# Fitting a minibinder to ATP synthase subunit delta

The starting design is a 94-residue minibinder that rests two helices against a helical face of ATP synthase subunit delta from Bacillota. All structures and outcomes here are computed, and none has been checked by experiment.

Target sequence: MTEVGNVYGQSLYELAKDEGLSKEIGEQLTVLQKSFGEEPDFIRLLSNPSLSKPERCRILDTGFRGSVHPYVLNFMKILTERGYIRHFSDCCDAFSKLYNRDNGILKVTAVTAVALTPAQEEKLTGKLSRITGKTIALHNRIDPAVLGGVRLDYDGQRLDDTVSHRLDAIRELLNKTVL

Starting binder: SKKEEILIKLLRVVVRAPYGSFTNSEKIKELLNKLEEASSREEIEEILKELEEAFLEELREAYESGGIDISEEEFEKKLEELKEFFKELFKMLQ

Predicted starting complex, target first:
């Protein structure tokens, strides 16, 4: 995550939090982040020096005015005018990390060789929630290179030593039962 | 850092005013660019002084042109709030 992503993402998060908009804006950023990832040519267009900054901002107005919160639209315009729109995804990540921190949400990615069943996801989510005291946002990613084990990635959130130790114990238990 | 904290606070103000004087001001945009590139305390302090003047002027122009439809009392209150905001930024730099 870049310094621009941290500074700009945090500024939007703090504004949104102060006005009780963090959920709405966070949801819109998630949708936009996914959409721009699926259509990378749009970010390239907004970064194209052959278009003036006013022209690029008019593109954003046409595409998003009335469809997103005005703060989200203005945020994209500011990034575009600064030449930082390529960092939009990092800004969304910074916002999401702060949102999750303040709302007791721990994003966990379970990396496994084969997909977890819904029952396994529910059981893992329950155990993680009881240990961490947090709401668990579990995502299962398939990576055959993980040779029959389970890897748990906690989205970079800082955990105290007692919680970290208990999570390591769960990771070890899961690795044993796969055999 | 102190510069990053100051920038975060300034960007919140700029993002909040999407159609107003701050977002579309070429002077404010230029000064924000200079601030991001500044490295010395003296540079940052001088840029903040210029930013304060630019923010106040943009608010005054918006009021006088009818771009914001508020009473004189509310305008003076917003002006004072903006001055207090910059006082806080200068304290952070100290």

The binder's first helix lays Leu7, Ile8, Leu11, Val14 and Val15 along the target, with Arg12 and Arg16 beside them. Its second helix makes polar contacts through Lys29, Asn33 and Glu36. Each design below is made from, and compared with, the best so far, called the incumbent. Residues belong to the binder unless marked as the target's.

## Along the first helix

Arg12 forms salt bridges with target Glu14 and Asp18, while Arg16 lies against target Leu15 and Tyr71. Is the pair Arg12Ile and Arg16Ile deleterious to binding?

Prediction: Yes, severely. No reliable bound arrangement emerges. Isoleucine has neither arginine's charge nor its reach, so lost salt bridges are a plausible cause, though the two mutations cannot be judged separately.

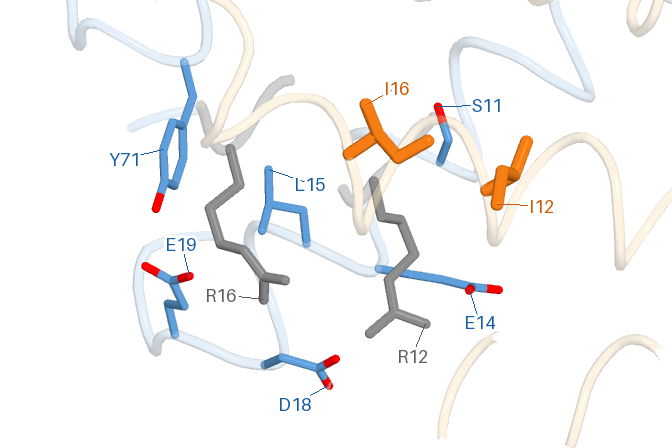
Arg12Ile and Arg16Ile on the incumbent's pose, with old side chains gray, new ones orange, and target residues including Glu14, Asp18 and Tyr71 blue. These views use one predicted model apiece and draw its polar contacts as dashes; only those that persist from model to model count as bonds in the text.

Leu11 sits against target Tyr8 and Ser11. Does Leu11Asn improve binding?

Prediction: No, it makes binding worse. Asn11 keeps only the contact with target Tyr8. A polar amide probably covers that ring less well than leucine and costs more to remove from water.

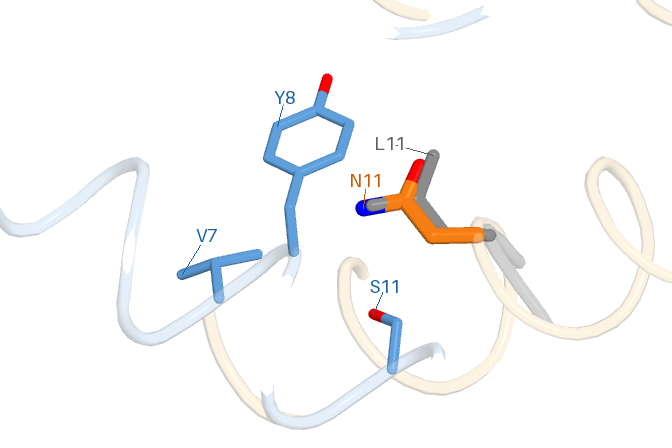
Leu11Asn beside target Val7, Tyr8 and Ser11.

Val15 nestles among target Leu15, Tyr71, Phe75 and Ile78, its backbone hydrogen-bonded to target Asn74. Weaker or stronger: the binder with Val15Ile?

Prediction: Stronger. Ile15 keeps those contacts and also reaches target Ser11 and Leu12, suggesting that the extra carbon fills spare room in a hydrophobic pocket. This design becomes the incumbent.

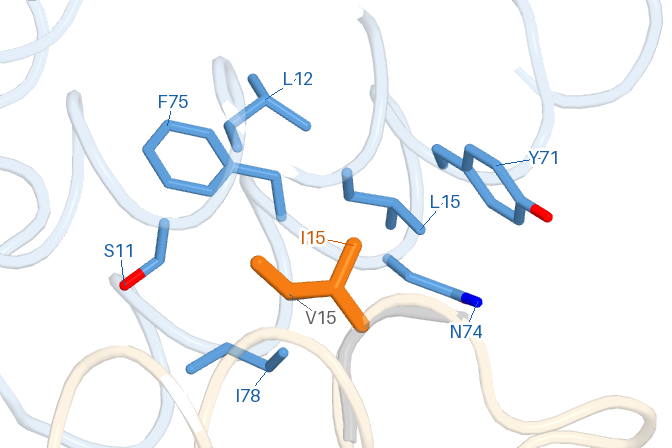
Val15Ile among target Leu12, Leu15, Tyr71, Phe75 and Ile78.

Ile8 touches target Val7, Gln10 and Ser11. Should we worry that Ile8Leu might wreck binding?

Prediction: Yes, binding is expected to worsen greatly. Leu8 trades target Val7 for Glu14 and gains a backbone hydrogen bond to target Ser11. These contacts hardly explain so large a drop; perhaps the site prefers a side chain that branches next to the backbone.

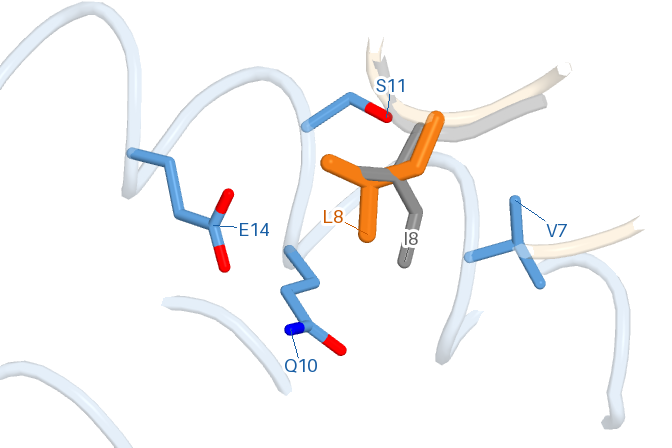
Ile8Leu beside target Val7, Gln10, Ser11 and Glu14.

## Across both helices

Arg12 pairs with target Glu14 and Asp18, and Asn33 hydrogen-bonds to target Arg82. Is combining Arg12Phe with Asn33Tyr deleterious?

Prediction: Yes, highly deleterious. The binder cannot be placed with confidence. Bulky rings may suit these charged partners poorly, but either mutation could be responsible.

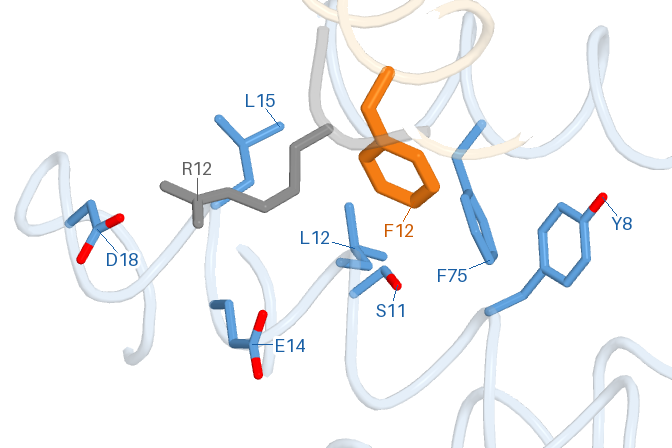
Arg12Phe with target residues including Ser11, Glu14, Leu15 and Asp18.

Leu32 only grazes target Arg82. Does Leu32Asp improve binding?

Prediction: No, it makes binding much worse. Asp32 forms a salt bridge with target Arg82, but Glu36 loses its hydrogen bond to target Tyr8. Aspartate is a poor helix former and may unsettle the second helix more than the new pairing repays.

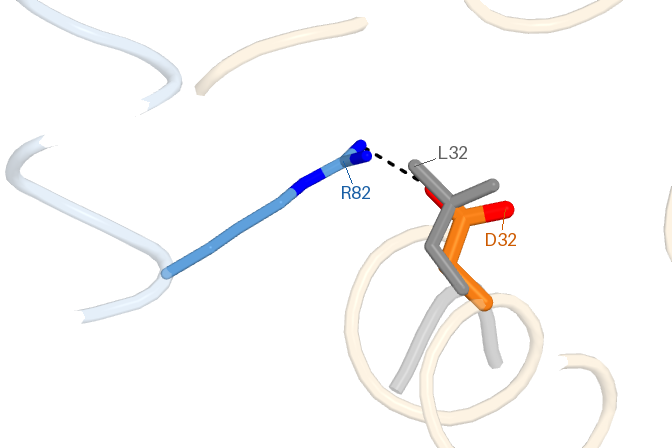
Leu32Asp next to target Arg82.

In the incumbent, Arg12 and Arg16 pair with target Glu14, Asp18 and Glu19, Ala17 brushes target Asn74, and Glu36 bonds to target Tyr8, Arg82 and Tyr84. Weaker or stronger: the binder with Arg12Asn, Arg16Asn, Ala17Arg and Glu36Trp?

Prediction: Far weaker. No trustworthy complex results, plausibly because both helices lose charged anchors at once.

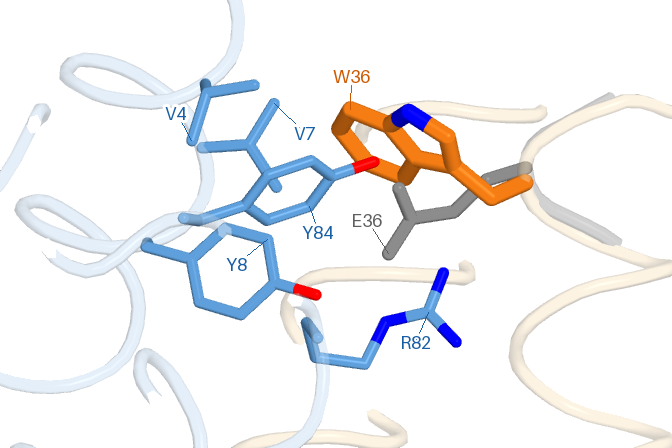
Glu36Trp laid onto the incumbent's pose, near target Tyr8, Arg82 and Tyr84.

Glu4 touches target Val7, Ile15 fills the pocket, Thr23 meets target Ile78, and Lys29 pairs with target Glu81. Is there reason to fear Glu4Lys, Ile15Lys, Thr23Leu and Lys29Asn together?

Prediction: Yes, modelled binding falls sharply. The binder sits differently, and none of the new residues holds a steady contact. Placing a charge in the hydrophobic pocket is a likely culprit, though this design does not isolate it.

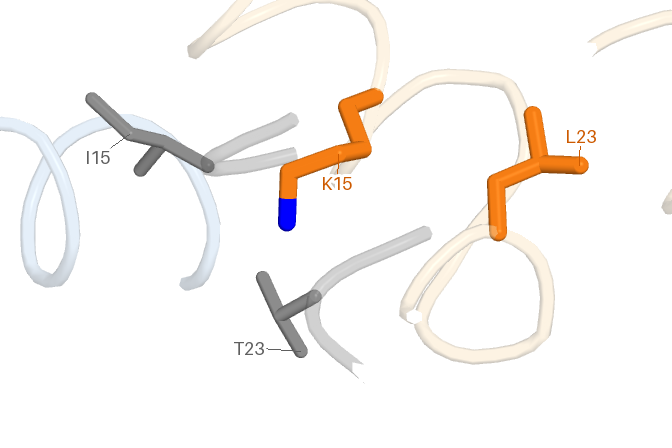
Ile15Lys and Thr23Leu, with the old binder laid onto the new pose and no target residue close enough to draw.

Ile8 lies on target Val7, Gln10 and Ser11, Ile15 occupies the pocket, and Lys29 and Glu36 pair with target Glu81 and Arg82, respectively. Is the set Ile8Arg, Ile15Trp, Lys29His and Glu36Trp deleterious?

Prediction: Yes, strongly. All four still touch the target: Arg8 pairs with its Glu14, and Trp15 reaches its Tyr8 while leaving its Tyr71. However, the salt bridges from positions 29 and 36 vanish, along with the hydrogen bonds of Glu36. Added bulk seems a poor substitute for matched chemistry.

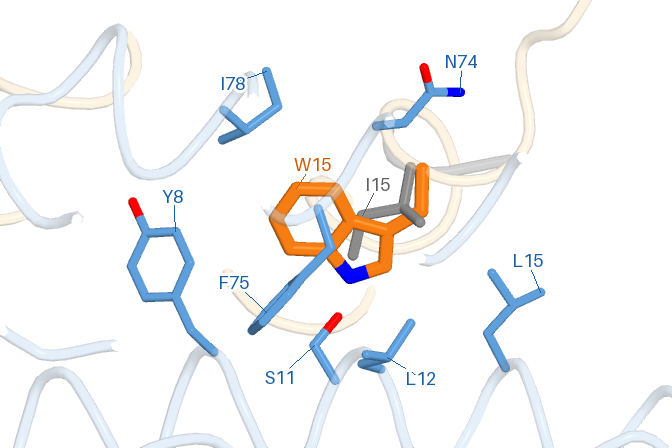
Ile15Trp among target Tyr8, Leu12, Leu15, Phe75 and Ile78.

Leu7 rests on target Val7. Does Leu7Asn improve binding?

Prediction: No, it makes binding far worse. Asn7 scarcely reaches that valine, and Glu36 loses its hydrogen bond to target Tyr8. The leucine may help seat both helices as well as cover a nonpolar spot.

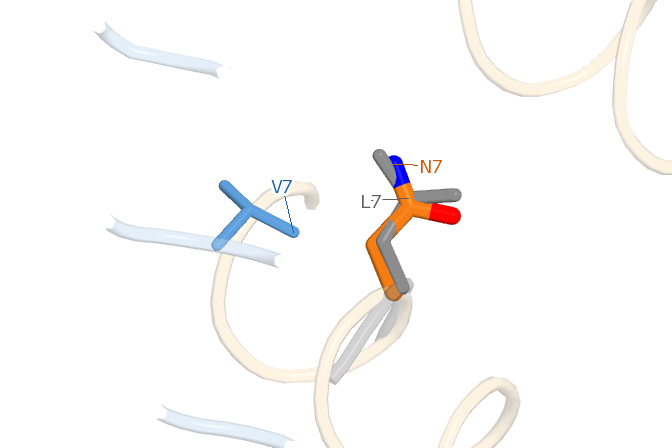
Leu7Asn beside target Val7.

Leu11 contacts target Tyr8 and Ser11, Arg12 pairs with target Glu14 and Asp18, Ala17 skims target Asn74, and Asn33 bonds to target Arg82. Weaker or stronger: the binder with Leu11Phe, Arg12His, Ala17Glu and Asn33Gly?

Prediction: Much weaker. Phe11 meets target Tyr8 and Ile78, His12 hydrogen-bonds to target Ser11, and the Glu17 backbone bonds to target Asn74. These gains apparently cannot offset the losses, which include the salt bridges at position 12 and the bond at position 33.

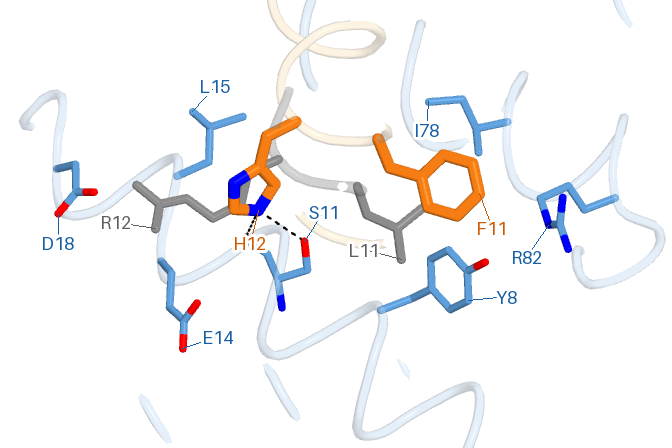
Arg12His and Leu11Phe near target Tyr8, Ser11, Glu14, Asp18 and Ile78.

## The loop and its flanking helices

Lys29 makes a salt bridge with target Glu81, and Asn33 a hydrogen bond with target Arg82. Should we worry about Lys29Asn with Asn33Ser?

Prediction: No, the pair should enhance binding. The salt bridge goes, as does the contact of Ile15 with target Ile78, but Ser33 and the Asn29 backbone both bond to target Arg82, and Leu32 settles against it. Shorter side chains may let this helix approach more closely. This design becomes the incumbent.

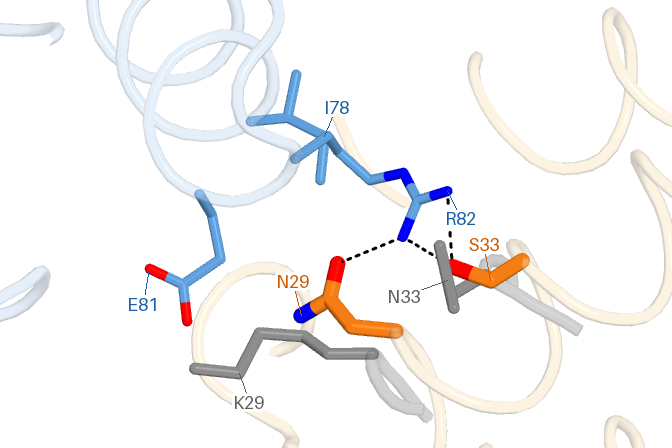
Lys29Asn and Asn33Ser near target Ile78, Glu81 and Arg82.

Ile8 touches target Val7, Gln10 and Ser11, while Tyr19 in the loop grazes target Arg65, Asn74 and Lys77. Is Ile8Thr with Tyr19Asn deleterious?

Prediction: No, it is about neutral, and the incumbent stays. Thr8 keeps target Gln10 and Ser11 but leaves its Val7, and Asn19 just brushes target Asn74. Like isoleucine, threonine branches next to the backbone, which may be why it is tolerated where leucine is not.

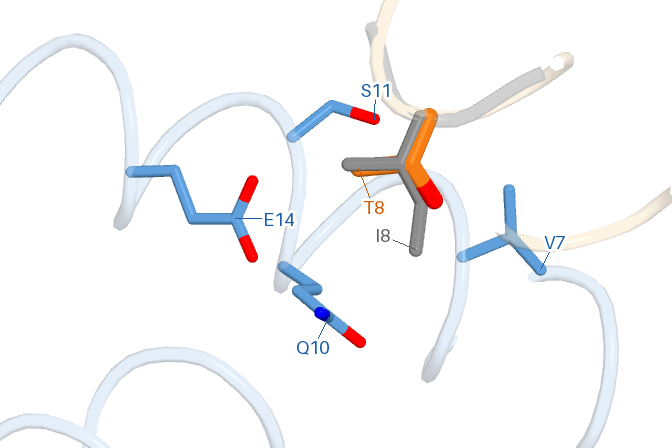
Ile8Thr beside target Val7, Gln10, Ser11 and Glu14.

Among loop residues, Thr23 touches target Ile78, Asn24 hardly reaches target Glu81, and Ser21 and Gly67 make no lasting contact. Do Ser21Ile, Thr23His, Asn24Glu and Gly67Lys together improve binding?

Prediction: Yes, and all four pass into the new incumbent. His23 lies against target Lys77, Ile78 and Glu81, hydrogen-bonding to the last, while Ile15 regains target Ile78. The other three add no contacts, so His23 is a plausible contributor, but its share is untested.

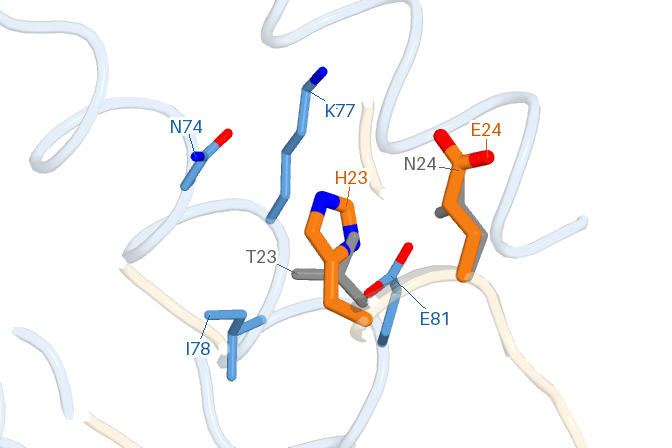
Thr23His and Asn24Glu near target Asn74, Lys77, Ile78 and Glu81.

Arg16 lies across target Leu15 and Tyr71 and pairs with target Glu19. Weaker or stronger: the binder with Arg16Tyr?

Prediction: Neither, so the incumbent stays. Tyr16 covers the same leucine and tyrosine without the salt bridge, suggesting that charge is dispensable here.

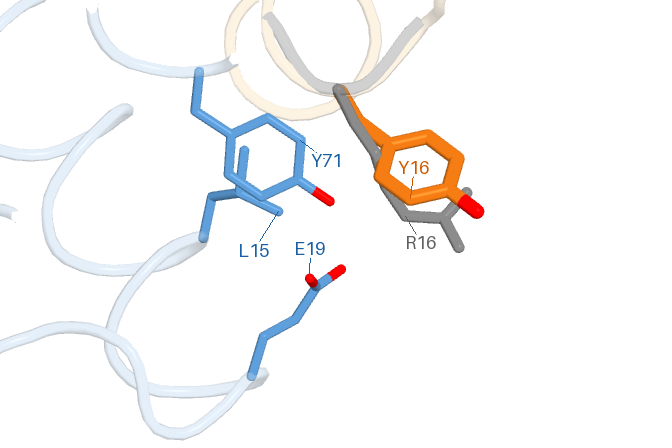
Arg16Tyr beside target Leu15, Glu19 and Tyr71.

Ile15 fills the pocket, and His23 spans target Lys77, Ile78 and Glu81. Might Ile15Val with His23Val wreck binding?

Prediction: No, it seems to leave binding alone, and the incumbent is kept. Val15 reaches less of the pocket and Val23 loses target Glu81, but Glu24 gains a salt bridge with target Lys77. That may compensate, masking isoleucine's earlier advantage.

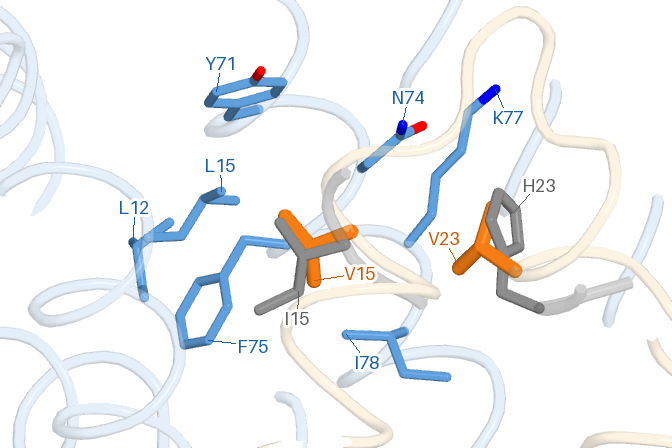
Ile15Val and His23Val near target Leu15, Tyr71, Phe75, Lys77 and Ile78.

Glu4 sits near the like-charged target Glu3, Ile8 covers target Val7, Gln10 and Ser11, Ile15 holds the pocket, and Glu36 bonds to target Tyr8, Arg82 and Tyr84. Is the set Glu4Arg, Ile8His, Ile15Met and Glu36Asp deleterious?

Prediction: Yes, very. Arg4 pairs with target Glu3 and His8 adds hydrogen bonds, but Met15 loses target Leu15 and Tyr71, and the shorter Asp36 misses target Tyr8. His23 and Asn29 also lose hydrogen bonds. A poorer overall fit probably outweighs the new attractions.

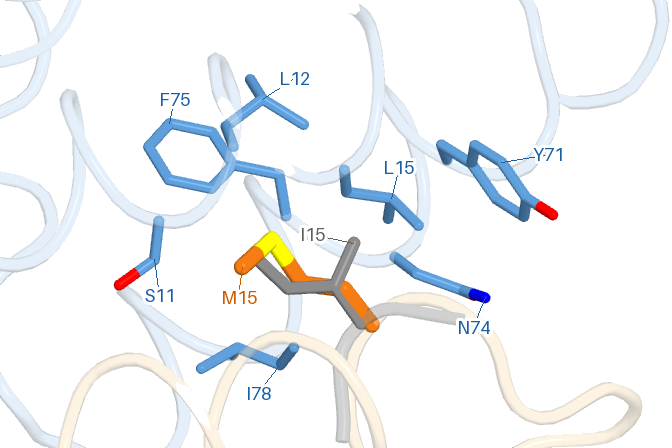
Ile15Met among target Leu12, Leu15, Tyr71, Phe75 and Ile78.

## The whole interface

The best design carries Val15Ile, Ser21Ile, Thr23His, Asn24Glu, Lys29Asn, Asn33Ser and Gly67Lys. Its predicted binding is far better than the starting design's, and its interface is modelled with confidence.

Final binder: SKKEEILIKLLRVVIRAPYGIFHESEKINELLSKLEEASSREEIEEILKELEEAFLEELREAYESGKIDISEEEFEKKLEELKEFFKELFKMLQ

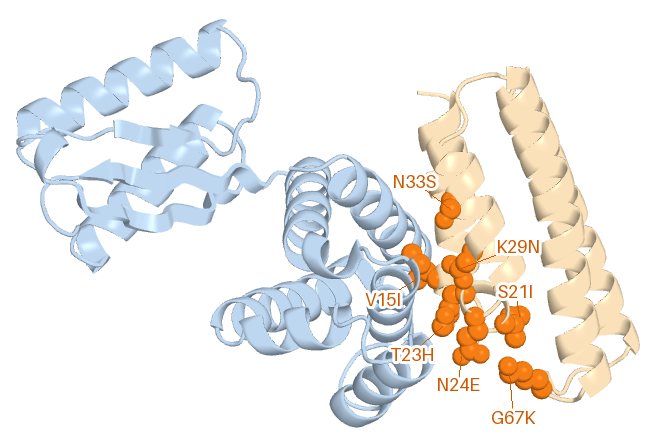
The final complex, with the target pale blue, the binder pale orange, and side chains that differ from the start as orange spheres.

On the first helix, the predictions favor a nonpolar stripe: leucines at 7 and 11, a residue branched next to the backbone at 8, and isoleucine at 15, where valine can also serve, in the pocket around target Leu15, Tyr71 and Phe75. They favor keeping Arg12 opposite target Glu14 and Asp18, although it is never changed alone. Position 16 accepts arginine or tyrosine.

On the second helix, they favor small polar residues at 29 and 33 and leucine at 32 around target Arg82, with Glu36 long enough to reach target Tyr8 and Tyr84. The loop appears more forgiving, with histidine or valine at 23 covering target Lys77 and Ile78.

The predictions disfavor asparagine at 7 or 11, leucine at 8 and aspartate at 32, as well as combinations that replace Arg12 or Glu36 or put lysine, tryptophan or methionine at 15. A new salt bridge appears to be worth little if it disturbs the fit around it.